# Recognition of a strand and its neighboring helices on DnaC

The binder covered a surface of the replicative helicase loader DnaC where a β-strand, rich in histidine and valine, ran beside a largely nonpolar helical patch.

Target sequence: MLELFNLSFIPRAENVVFIGASGVGKTHLSMALGYKAIMNNIKTKFITAADLMLQLSLAYQQGKLKNYMQRVVLAPKLLIIDEIGYLPFGREEANLFFNVIAKRYEKGSTILTSNLPFSQWSKSFADDVTLTAAMLDRLLHHCHVVQISGESYRLKDKKRVGIQPQIES

Starting minibinder, 87 residues: HDEKIKLRKFVITDPKGNRKVIFVVTDLDGNQWHRIYIYYGPEMSDDEVDIAADNLLRFILSVLGYSDEEINDAFAGMTVEYIILPQ

Structure prediction before any mutation:
Amino acid sequence: MLELFNLSFIPRAENVVFIGASGVGKTHLSMALGYKAIMNNIKTKFITAADLMLQLSLAYQQGKLKNYMQRVVLAPKLLIIDEIGYLPFGREEANLFFNVIAKRYEKGSTILTSNLPFSQWSKSFADDVTLTAAMLDRLLHHCHVVQISGESYRLKDKKRVGIQPQIES
Amino acid sequence: HDEKIKLRKFVITDPKGNRKVIFVVTDLDGNQWHRIYIYYGPEMSDDEVDIAADNLLRFILSVLGYSDEEINDAFAGMTVEYIILPQ
């Protein structure tokens, strides 16, 4: 995990996904990577998944989607999208989000954070299993998956017999 | 029967107990390389890491369009190397 902070994944256009039960440690790590990138003069954008979808939808309604995509989505070398799966998307929002991932494929690095395992992402993307699979195919092709373990349900059961869980932040 | 994909798994452990699991996936029909890096902290047991990593790869292969039979065959033939980095 410390090797991600050398930022070598960025010129290779590789993606990073933080997965875990708590969002607190995931968001802090993604922001720390973003800060490191900015200090190294890498054009970086941080946005929540909900805000990105709102801005994409507004740009689409205003006939300005192409300009928004170029300026906000495609211009950053590093795009950090926080809290995938917190709020579900409608069908049109899911299609817009797929276009973000697809247009950045092999052109820019994307960091995503989510409290959902990948198997449950279709529920956030209008239950469209085909669209979600196509998106994940592009996202995961060259990807660093950081599994931030919280307390497992196994560890919570053992907590009653004196085993101390470790909490990552 | 013949595998459609070939899996190589590397589990690299640093002195602090962090694990990096690397899967190298070769699709022999398409002659493609997929490289997936999965990072686990020292708080997870070795068994938990192996189970979580293998389950994630099974999901990814399913997303990539492989059948359950193809995935099971690939895991049956998977090579695994455990590497412990020195201090």

The binder's third strand paired with the target's Cys143, Val145 and Gln147, while its first helix lay against the target's Phe118, Leu136 and Leu140. All structures and binding outcomes here were predictions, unsupported by any measurement. Each variant was made from, and compared with, the best design so far, called the incumbent. Edited residues always belonged to the binder.

## Edits to Leu36, Trp40 and Arg43

The first variant had leucine in place of Ile36, tryptophan in place of Tyr40 and arginine in place of Glu43. On the third strand, Ile36 had grazed the target's Leu140 and Cys143, and Tyr40 had rested on its Gln147; the loop residue Glu43 had hydrogen-bonded to its Ser149.

Predicted binding was weaker. No reliable pose emerged, and no single edit could be blamed.

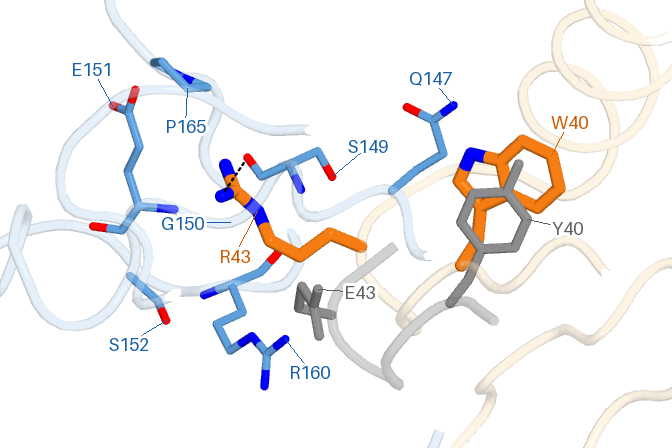
Arginine in place of Glu43 and tryptophan in place of Tyr40 near DnaC's Gln147 and Ser149, with old side chains gray, new ones orange and target residues blue. Throughout, dashed lines are the polar contacts of just the one model drawn; the description keeps to bonds found in a majority of the models.

## Edits to Leu59 and Trp60

The helix received leucine in place of Phe59 and tryptophan in place of Ile60. Phe59 had covered the target's Phe118, Ser119 and Leu136, and Ile60 its Leu140.

A large predicted loss followed, leaving the binder's placement uncertain. Crowding by tryptophan was one possible cause, though neither edit was tested alone.

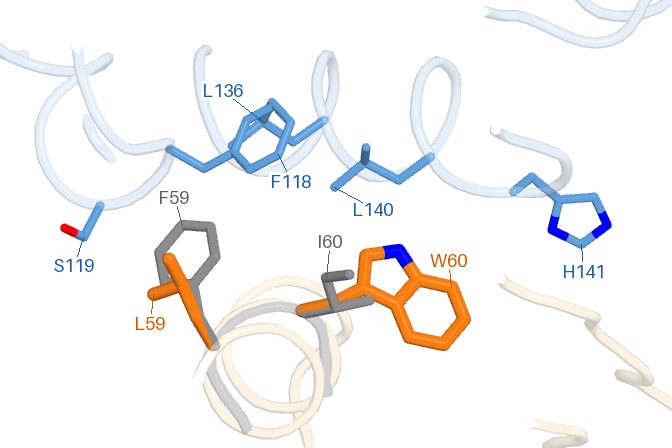
Leucine in place of Phe59 and tryptophan in place of Ile60, overlaid on the incumbent's pose near DnaC's Phe118 and Leu140.

## Edits to Met20, Pro39 and Ser43

This variant combined methionine in place of Lys20, proline in place of Tyr39 and serine in place of Glu43. Lys20, on the second strand, had formed a salt bridge with the target's Glu3. Tyr39 had paired with the target's strand, and Glu43 had bonded to its Ser149.

The modelled interaction became much weaker, with no dependable pose. Proline lacks the amide hydrogen used in strand pairing, which may have compounded the removal of the salt bridge.

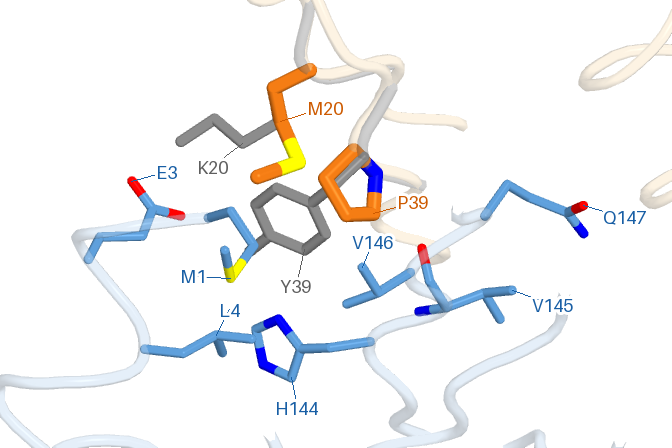
Proline in place of Tyr39 and methionine in place of Lys20, overlaid on the incumbent's pose near DnaC's Glu3 and Val145.

## Edit to Ala39

Alanine in place of Tyr39 shortened a third-strand residue that had touched the target's Met1, His144 and Val146 and hydrogen-bonded to His144.

This alone was expected to reduce affinity sharply, and the complex could not be modelled with confidence. Since alanine can still make backbone hydrogen bonds, the tyrosine side chain itself probably mattered.

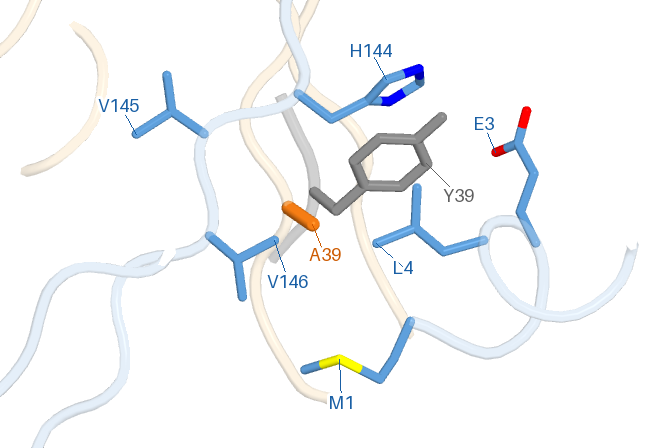
Alanine in place of Tyr39, beside DnaC's Met1, His144 and Val146.

## Edit to Ser36

Serine in place of Ile36 altered a strand position that had only brushed the target's Leu140 and Cys143.

Predicted binding was far weaker, and the pose unresolved. Such light contacts did not explain the loss; the nonpolar, β-branched isoleucine may have supported the binder's own strand.

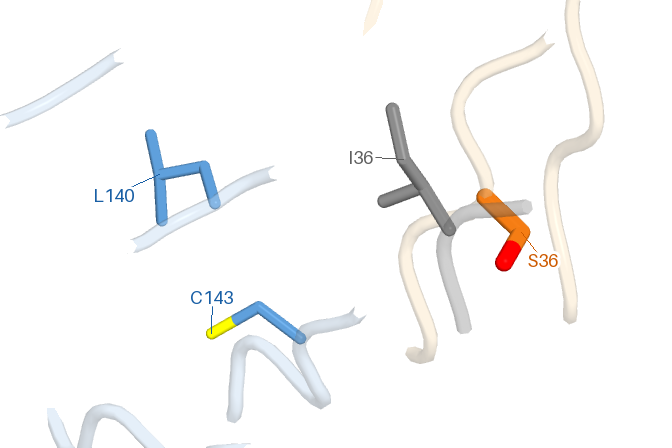
Serine in place of Ile36, near DnaC's Leu140 and Cys143.

## Edit to Asn64

Asparagine in place of Leu64 changed a helix residue that had leaned on the target's Asp137.

Predicted binding was about the same, so the starting design remained the incumbent. Asparagine scarcely reached Asp137, and the binder's Glu43 lost its hydrogen bond to the target's Ser149. Leucine against a carboxylate had apparently contributed little.

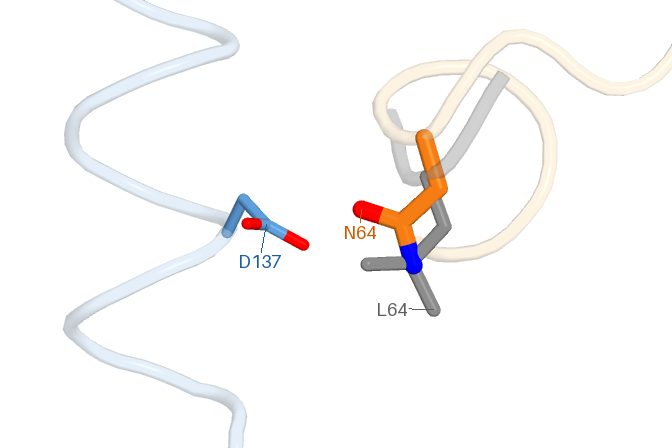
Asparagine in place of Leu64, beside DnaC's Asp137.

## Edit to Asn39

Asparagine in place of Tyr39 put a small amide where tyrosine had met the target's Met1, His144 and Val146.

The result was a large predicted loss, without a trustworthy pose. Together with the alanine variant, it suggested that hydrogen-bonding ability could not replace the ring's reach and surface.

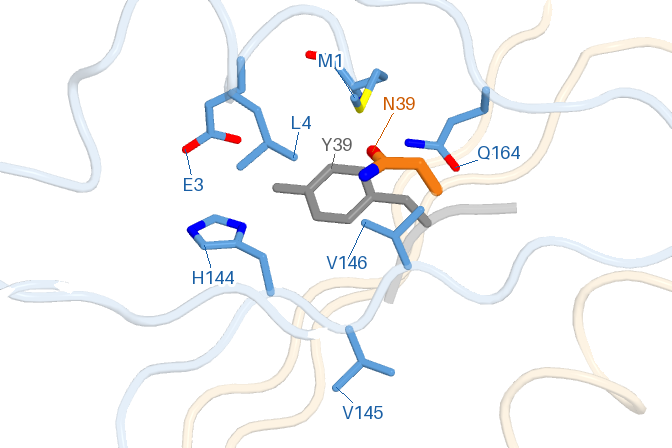
Asparagine in place of Tyr39, near DnaC's Met1, His144 and Val146.

## Edits to Arg48, Trp59 and Arg64

The helix took arginine in place of Glu48, tryptophan in place of Phe59 and arginine in place of Leu64. Glu48 had lacked a steady partner, Phe59 had covered the target's Phe118, Ser119 and Leu136, and Leu64 had met its Asp137.

The modelled interaction was essentially unchanged, and the edits were not kept. Trp59 retained phenylalanine's partners and Arg64 formed a salt bridge with Asp137, while the binder's Val63 left the target's Leu136. Gains and losses may have cancelled.

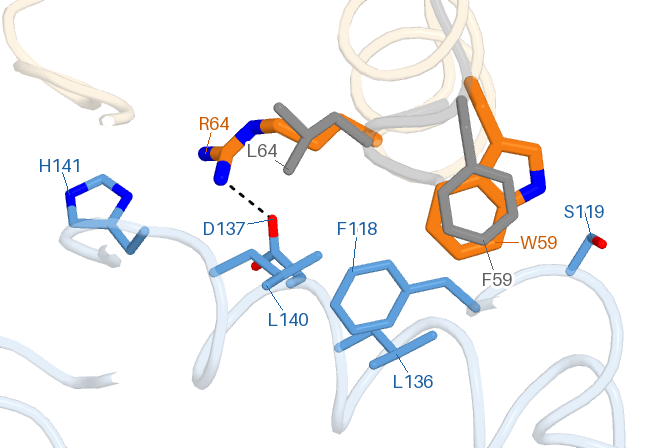
Tryptophan in place of Phe59 and arginine in place of Leu64, near DnaC's Phe118, Leu136 and Asp137.

## Edits to Asp59 and Gly63

Aspartate in place of Phe59 came with glycine in place of Val63. Phe59 had lain over the target's Phe118, Ser119 and Leu136, and Val63, one helical turn away, against its Ala133 and Leu136.

A large predicted gain made this the incumbent. Asp59 touched the target's Pro117 and Phe118 and hydrogen-bonded to the backbone of Phe118 and Ser119 and to the serine side chain. Gly63 only skimmed the surface. The pose shifted: the binder's Trp33 and His34 gained hydrogen bonds to the target's His141 and Asp137, while Tyr39 lost its backbone pairing.

Backbone amides at the start of a helix suit a carboxylate, so aspartate plausibly capped the target's helix. Glycine may have allowed a closer approach, but the contributions were not separated.

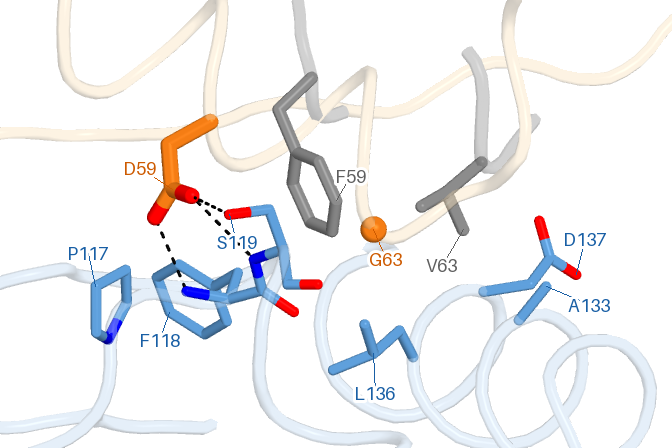
Aspartate in place of Phe59 and glycine in place of Val63, near DnaC's Pro117, Phe118, Ser119 and Ala133.

## Edit to Glu32

Glutamate in place of Gln32 added charge to a loop residue that had lightly touched the target's Asp137.

Predicted binding was stronger, and the edit was carried forward. Glu32 hydrogen-bonded to the target's His142. The binder's His34 switched a hydrogen bond from the backbone of the target's Asp137 to that of Leu140, and some packing against its His141 disappeared. The carboxylate probably found histidine a favorable partner.

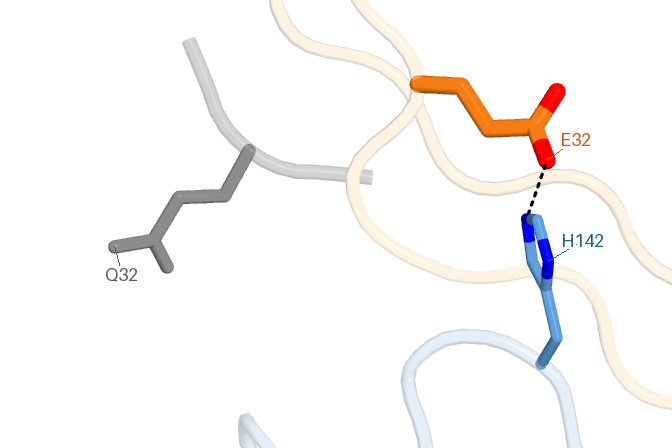
Glutamate in place of Gln32 beside DnaC's His142, with the earlier binder overlaid on the new pose.

## Edit to Ala42

Alanine in place of Pro42 affected a loop position with no lasting target contact.

There was no appreciable predicted change, and the incumbent stayed. Alanine also remained clear of the target. New packing of the binder's Lys20 and Tyr39 against the target's Glu3 and Leu4 apparently added little.

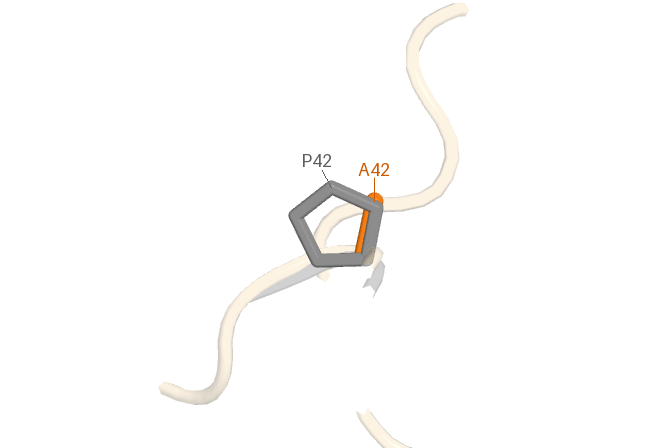
Alanine in place of Pro42, with no target residue near enough to draw.

## Edits to Met35, Val38 and Ala60

This variant had methionine in place of Arg35, valine in place of Ile38 and alanine in place of Ile60. On the strand, Arg35 had paired with the backbone of the target's His141 and Cys143 and lain against His142, while Ile38 had grazed its Val145. From the helix, Ile60 had contacted its Phe118 and Leu140.

The modelled interaction got weaker. In a shifted pose, Met35 met the target's Val145, Val38 paired with its Val145 and Gln147, and Ala60 kept only Phe118. The binder's Glu32, Trp33 and His34 each lost a hydrogen bond, which the rearranged strand pairing seemingly failed to repay.

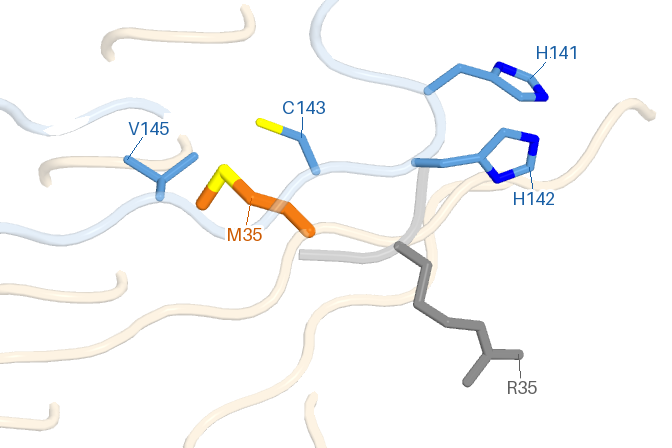
Methionine in place of Arg35, near DnaC's His141, His142, Cys143 and Val145.

## Edits to Phe37, Val44 and Glu59

Phenylalanine in place of Tyr37 accompanied valine in place of Met44 and glutamate in place of Asp59. Tyr37 had paired with the target's Cys143 and Val145 and touched its His144. The loop residue Met44 had made no steady contact, and Asp59 had bonded to the target's Phe118 and Ser119.

Together, the edits were expected to reduce affinity. Phe37 preserved its contacts and Val44 stayed uninvolved, but Glu59 lost aspartate's side-chain hydrogen bonds, bonding to Ser119 only backbone to backbone. Its extra methylene was the likeliest cause, though not an isolated one.

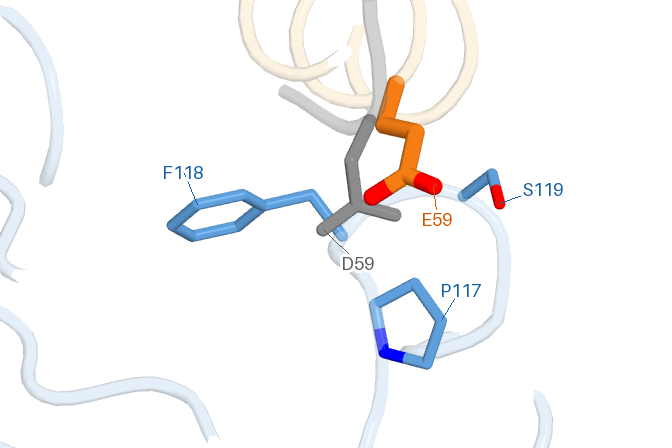
Glutamate in place of Asp59, beside DnaC's Pro117, Phe118 and Ser119.

## Edits to Arg6, Met38 and Arg81

The binder's strands received arginine in place of Lys6, methionine in place of Ile38 and arginine in place of Glu81. Ile38 had brushed the target's Val145; the others had no consistent partner.

The combination brought a predicted gain and became the incumbent. Met38 still only grazed Val145 and neither arginine engaged the target, although the binder's Ile60 now reached Val145. The contacts did not clearly explain the gain.

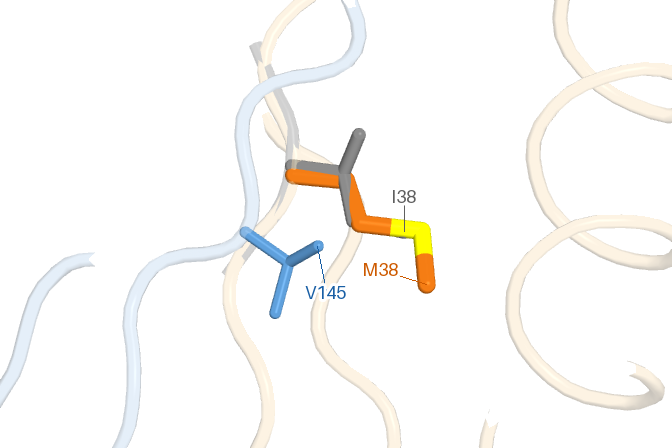
Methionine in place of Ile38, near DnaC's Val145.

## Edits to Phe35 and Glu64

Phenylalanine in place of Arg35 was joined by glutamate in place of Leu64. Arg35 had run alongside the target's His141, His142 and Cys143, and Leu64 had rested on its Leu136 and Asp137.

Predicted binding fell steeply, and no reliable pose remained. Since asparagine and arginine had been tolerated at position 64 in the earlier pose, repulsion between glutamate and Asp137 was plausible. Losing Arg35 could equally have mattered.

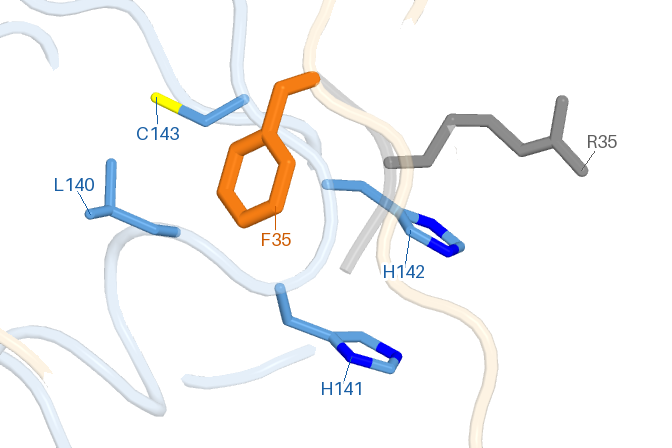
Phenylalanine in place of Arg35, overlaid on the incumbent's pose near DnaC's His141, His142 and Cys143.

## The resulting design and the target's preferences

The best design carried Arg6, Glu32, Met38, Asp59, Gly63 and Arg81. Its interface was modelled confidently, and its predicted binding was far stronger than at the start.

Final sequence: HDEKIRLRKFVITDPKGNRKVIFVVTDLDGNEWHRIYMYYGPEMSDDEVDIAADNLLRDILSGLGYSDEEINDAFAGMTVRYIILPQ

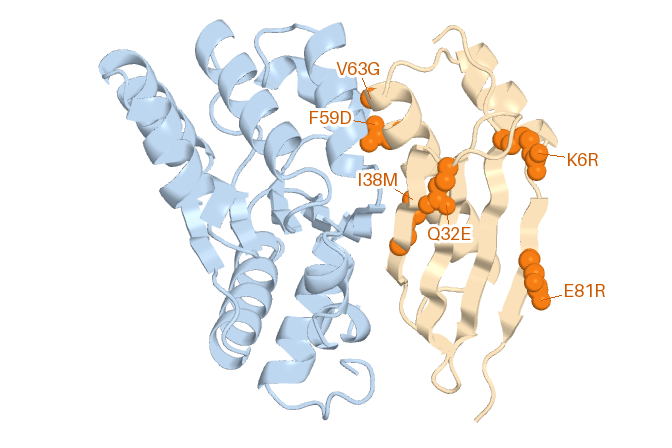
The final complex, with DnaC pale blue, the binder pale orange and side chains differing from the start as orange spheres.

The predictions favored a binder strand paired through Arg35 and Tyr37 with the target's His141, Cys143 and Val145, supported by isoleucine at 36 and tyrosine at 39. They also favored a short carboxylate at 59 facing the target's Phe118 and Ser119, together with glycine at 63, and glutamate at 32 beside its His142. Nonpolar Leu56 and Ile60 covered the target's Val145, and Lys20 kept its salt bridge with the target's Glu3.

The predictions disfavored small residues at binder position 39 and serine at 36. Less certainly, because the edits came in groups, they argued against lengthening Asp59, replacing Arg35, making Ile60 much larger or smaller, and placing an acid at 64 beside the target's Asp137.